User: The target is a Glyoxalase/Bleomycin resistance/Dioxygenase superfamily protein: MKIEHIGLWTKDLEGMRKFYENYFNAQASELYHNTKTGFHSYFLTFESGARLEIMYRQDITHRIVGGEILGFAHLAIALGNKEKVDALTKQLIEDGYECLSPSRTTGDGYYESVIADPEGNRIEITA

The starting design is an 83-residue minibinder: SNREKRELTAVADLYAELRDLLEKAGLPNDIASFRPEIAKRVRRGLEAEGVPVTEKRFQRVASRVFTLLYAERDRRLAAKARQ

In silico complex, binder last:
Amino acid sequence: MKIEHIGLWTKDLEGMRKFYENYFNAQASELYHNTKTGFHSYFLTFESGARLEIMYRQDITHRIVGGEILGFAHLAIALGNKEKVDALTKQLIEDGYECLSPSRTTGDGYYESVIADPEGNRIEITA
Amino acid sequence: SNREKRELTAVADLYAELRDLLEKAGLPNDIASFRPEIAKRVRRGLEAEGVPVTEKRFQRVASRVFTLLYAERDRRLAAKARQ
């Protein structure tokens, strides 16, 4: 068995699609639109691994803010080497995304940074 | 304080400029496509104040500007849905 995808509710579906396409080389599926429910989604495919399903529905607007809470904490995306981690982190900072942790080697030996995506979700960018 | 007043003025002035930029481009709700241009203009606007711009100050001002741009997007979409 494998994780086939993870779902993410978004407020700005098209903006989130562009974010993952522009910075993480994601390839988006065609838009799915359920006209009965107003549900919209894209499946985002990366070079390998699980897909990311980004989703929108007009009534999904609430976000819990402030600190860490129980549940899924972050998405980790591996770039394959330290130089790619540093370059992407620098580009995201230049483009005004919040850097929650600069590039560093963690206590368990991974080289990574942590950024907030356009909607404040934590992304670990790892080597 | 004078620091707080300068920052609020910088945020307000930058927001108004960038809102008008997006409207003139015909894409007032497409903040994502303009993200690098918006960030560049925020940094340039802070640099024009004549003091060095720290990354922390840039991130704080940019965050507030993006918050205002997204709030305006949400308001426009809500108004359009009522038509």

How does it sit on the target?

Model: Its loop residue D30 forms a salt bridge with target K18. On helix 2, S33 hydrogen-bonds to that lysine, A32 rests on target G15, and P36 and A39 lie against target D95. Binder R35 hydrogen-bonds to the backbone of target D95 and G96 and leans on Y97. On helix 3, F58 meets target G96, Y70 touches target D12, and R73 and D74 form salt bridges with target D12 and K11 respectively.

Every structure and binding outcome here is computed, not measured. Each variant changes the best binder so far, called the template.

User: Suppose we change A to M at position 32, R to K at 35, F to I at 58 and Q to G at 59. Is that an upgrade?

Model: No, a large predicted downgrade, with no reliable placement on the target. Lysine may be unable to reproduce R35's backbone hydrogen bonds, and methionine may crowd target G15, but the four effects cannot be separated.

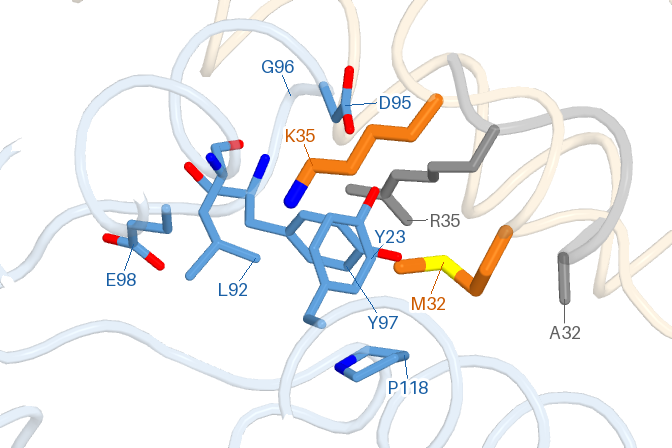
R to K at 35 and A to M at 32 are overlaid on the template's pose, old side chains gray and new orange, with target residues including D95, G96 and Y97 blue. Each close-up shows one of several predicted models, with close polar atoms joined by dashes; a bond that most other predictions lack is treated as absent in the text.

User: Would A to G at position 32, P to I at 36, F to S at 66 and D to S at 74 disrupt binding?

Model: Yes, severely, in the prediction, and no convincing pose emerges. Plausibly, glycine offers target G15 too little surface, isoleucine fits target D95 differently from proline, and neutral serine cannot replace the salt bridge to target K11.

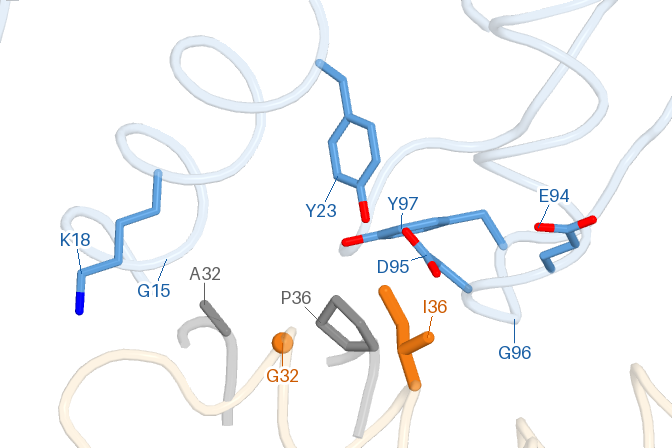
A to G at 32 and P to I at 36 are overlaid near target G15 and D95.

User: With D to L at position 30, F to L at 58, Y to R at 70 and R to D at 73, is binding weaker or stronger?

Model: Much weaker is the prediction, with the placement uncertain. The changes remove the charged partners of target K18 and D12, and the new aspartate may repel target D12.

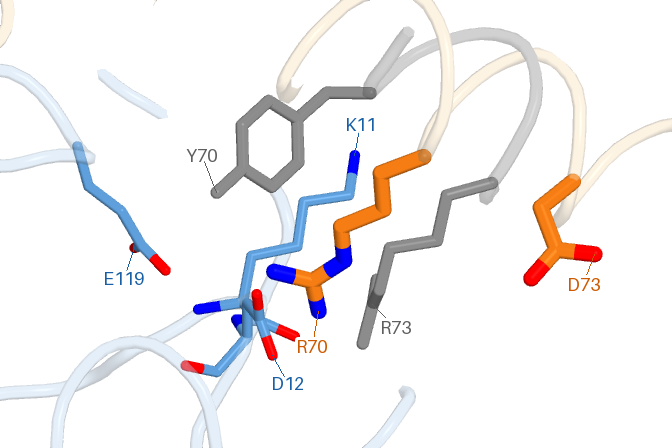
R to D at 73 and Y to R at 70 are overlaid near target K11 and D12.

User: Would Q to H at position 59 and A to Q at 62 tighten or loosen the grip?

Model: Tighten it greatly, as modelled, and this becomes the template. Q59 only grazes the target, whereas H59 lies against target Y97 and E98. Q62 reaches the backbone of target G96 with a hydrogen bond that alanine's side chain cannot make. Either change could drive the gain.

The binder also shifts. N29 and D30 settle against target E14, and D30 against K18 too. It gives up the hydrogen bonds from S33 to target K18 and from R35 to target D95, along with A39's packing.

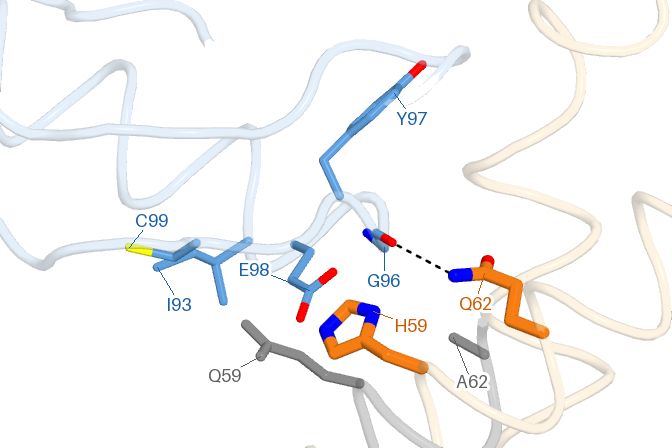
Q to H at 59 and A to Q at 62 appear with target G96, Y97 and E98.

User: Would T to I at position 9, D to E at 13, A to V at 16 and A to L at 25 be an upgrade?

Model: Yes, a predicted upgrade, and all four join the template. They sit on helix 1 and have no lasting contact with the target before or after, so contacts do not explain the gain.

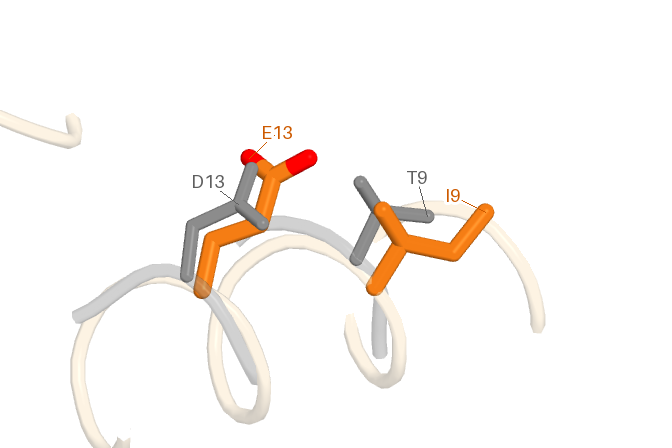
T to I at 9 and D to E at 13 appear with no target residue close enough to draw.

User: Would R to I at position 35 and L to R at 77 disrupt binding?

Model: Yes, computed binding is badly disrupted, leaving no dependable pose. In the template, L77 has no steady partner, while R35 lies along target G96 and Y97 and hydrogen-bonds to the backbone of target P118. Isoleucine has neither that reach nor a side-chain donor, making it the likelier cause.

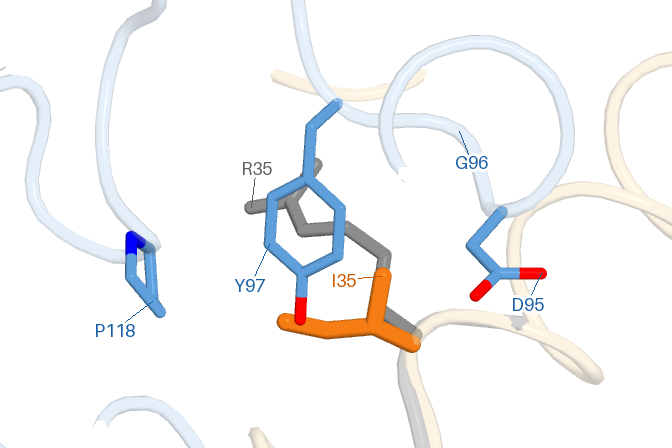
R to I at 35 is overlaid near target G96, Y97 and P118.

User: Take I to V at position 31, R to A at 35, Y to R at 70 and R to N at 73. Weaker or stronger?

Model: Far weaker, by prediction, and the new contacts are unresolved. Alanine removes most of R35's side chain. Y70's hydrogen bond to target D12 and R73's to the backbone of target K11 are probably compromised too.

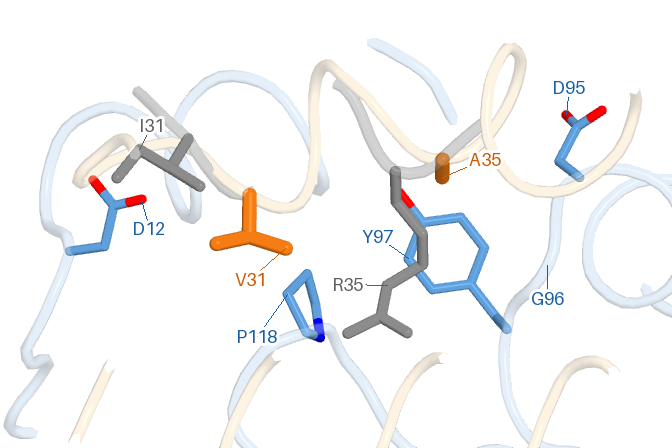
R to A at 35 and I to V at 31 appear with target D12, Y97 and P118.

User: Would Y to W at position 70 and R to W at 73 tighten or loosen the grip?

Model: They are expected to loosen it sharply, with no trustworthy pose. Two bulky indoles may fit poorly where tyrosine and arginine hydrogen-bond to the target's polar K11 and D12 loop.

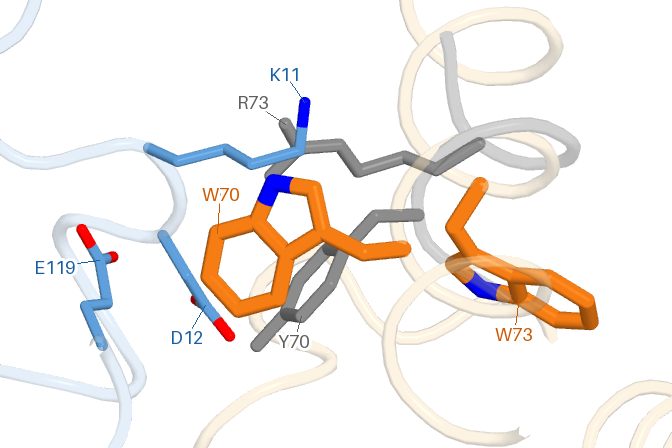
Y to W at 70 and R to W at 73 are overlaid near target K11 and D12.

User: Suppose we change I to N at position 31 and R to Y at 73. An upgrade?

Model: No, a steep computed downgrade, without a clear docking position. I31 bonds to target D12 through its own backbone, which asparagine also has. The cause may instead be the loss of its hydrophobic side chain, or of R73's bond to target K11.

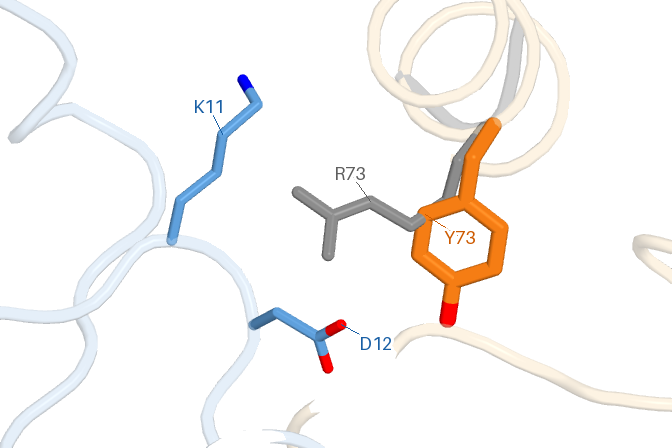
R to Y at 73 is overlaid near target K11 and D12.

User: Would V to P at position 16, L to F at 27, H to Q at 59 and Q to A at 62 disrupt binding?

Model: Yes, predicted binding falls greatly, though the binder still docks. Q59 merely brushes target Y97 and E98, and A62 loses the bond to target G96. Binder S33 also leaves target K18, and R35 loses its bond to target P118. Positions 16 and 27 stay off the interface, though proline could distort helix 1.

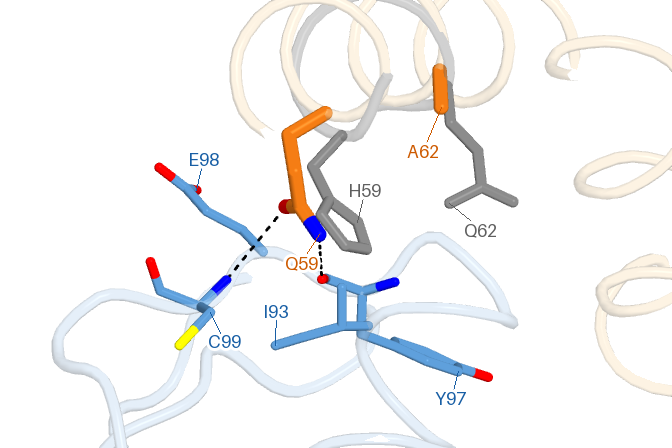
H to Q at 59 and Q to A at 62 appear near target Y97 and E98, with the template laid onto the variant's pose.

User: Would P to Q at position 36 and Y to K at 70 make binding weaker or stronger?

Model: Much weaker, as modelled, with no settled pose. The rings of P36 and Y70 rest on target D95 and on target K11 and D12 respectively, and flexible chains may replace them poorly.

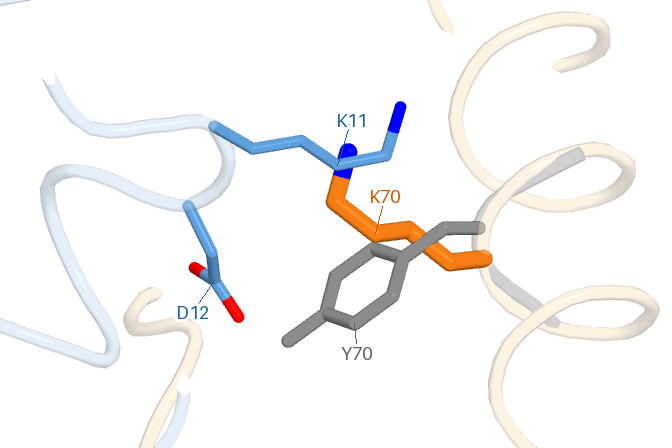
Y to K at 70 is overlaid near target K11 and D12.

User: Would L to F at position 27, E to N at 55, H to Q at 59 and F to L at 66 tighten or loosen the grip?

Model: Neither, according to the prediction, so the template stays. Q59 trades histidine's packing on target Y97 for a hydrogen bond to the G96 backbone and still meets target E98. The other changed positions make no steady contact. Binder R43 gains bonds to the backbone of target I93 and E94, perhaps offsetting packing lost by S33 and R35.

Since the changes at 27 and 59 are tolerated here, their earlier companions, P16 and A62, look the likelier causes of that variant's drop.

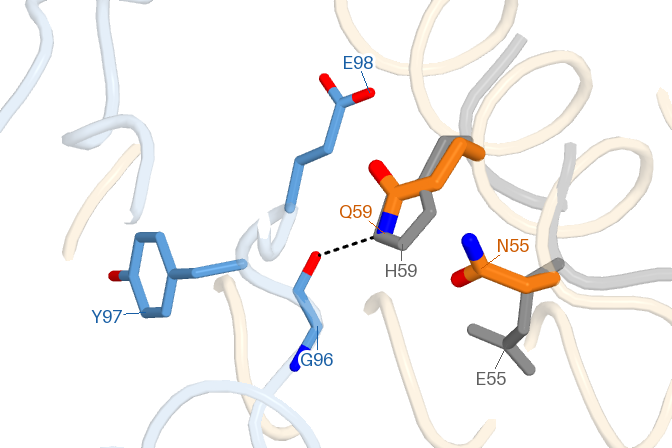
H to Q at 59 and E to N at 55 appear with target G96, Y97 and E98.

User: Would D to N at position 30, S to Q at 33, R to S at 35 and P to R at 36 disrupt binding?

Model: Yes, heavy disruption is predicted, and the binder cannot be placed reliably. Asparagine lacks the charge for D30's salt bridge to target K18, and serine is probably too short to reach target P118.

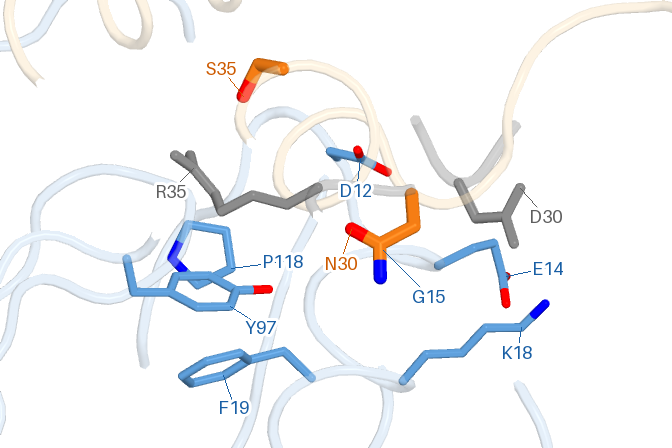
D to N at 30 and R to S at 35 are overlaid near target K18, Y97 and P118.

User: And N to L at position 29 with Y to F at 70: weaker or stronger?

Model: Far weaker in the computation, with the pose in doubt. Phenylalanine keeps the ring but lacks the hydroxyl for bonding to target D12, while leucine puts a nonpolar group where N29 meets the charged target E14. Either could be responsible.

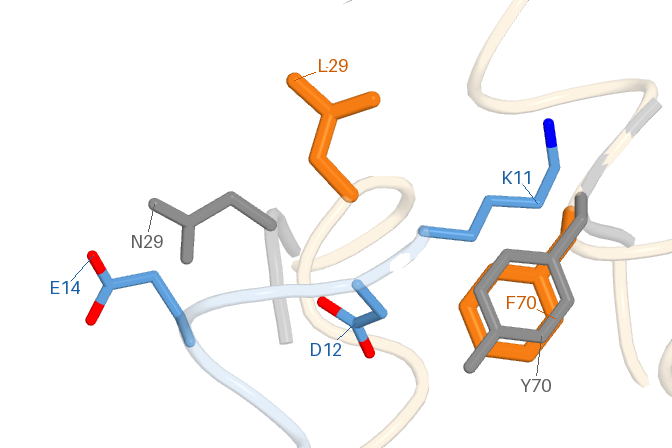
Y to F at 70 and N to L at 29 appear with target K11, D12 and E14.

User: Would N to S at position 29, R to H at 35, A to V at 39 and D to L at 74 tighten or loosen the grip?

Model: The modelled grip loosens greatly, and no firm pose remains. A39 and D74 have little or no contact in the template, so shortening R35 near target P118, or N29 near target E14, seems the likelier reason.

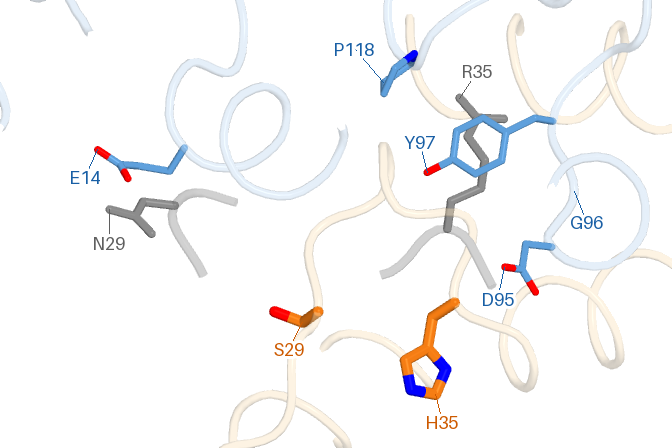
R to H at 35 and N to S at 29 are overlaid near target E14, Y97 and P118.

User: Suppose we change Y to F at position 15, K to A at 24, S to R at 63 and L to R at 77. Is that an upgrade?

Model: Yes, an expected upgrade, and all four enter the template. None of the old residues holds the target steadily. Now R63 forms a salt bridge with target E98 and R77 hydrogen-bonds to target Y56, while F15 and A24 remain off the interface. The long arginines on helix 3 plausibly supply the gain, though neither is tested alone.

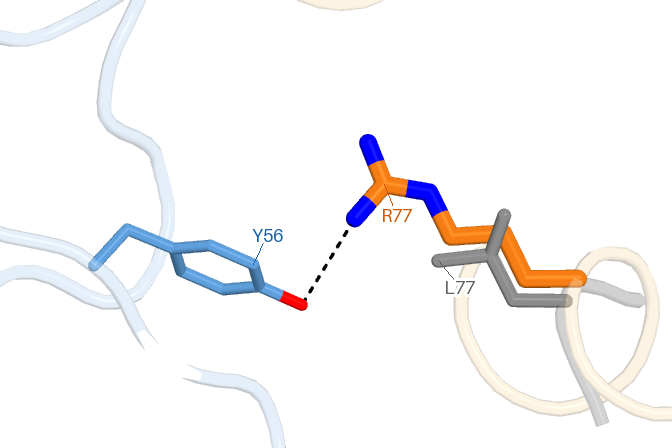
L to R at 77 appears with target Y56.

User: Which design is best overall, and what does this target want?

Model: That last variant, predicted to bind far better than the start: SNREKRELIAVAELFVELRDLLEALGLPNDIASFRPEIAKRVRRGLEAEGVPVTEKRFHRVQRRVFTLLYAERDRRRAAKARQ

It carries I9, E13, F15, V16, A24 and L25 on helix 1, and H59, Q62, R63 and R77 on helix 3.

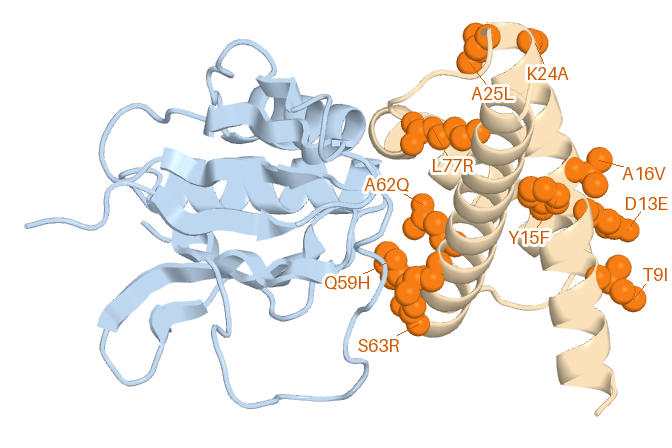
The final complex shows the target pale blue, the binder pale orange and side chains that differ from the start as orange spheres.

The predictions favor a largely polar interface. On the binder's loop and helix 2, that means N29 beside target E14, acidic D30 for target K18, small A32 against target G15, P36 on target D95, and arginine at 35 reaching the backbone of target G96 and P118. On helix 3, they favor Y70 and R73 as hydrogen-bond donors to target D12 and K11, F58 and Q62 at target G96, and arginines at 63 and 77 for target E98 and Y56. Position 59 appears to accept histidine or, with Q62 present, glutamine.

They disfavor replacing R35, P36, Y70 or R73, even with similar residues where those are tried. Every variant that does so fares far worse, although each also carries other changes.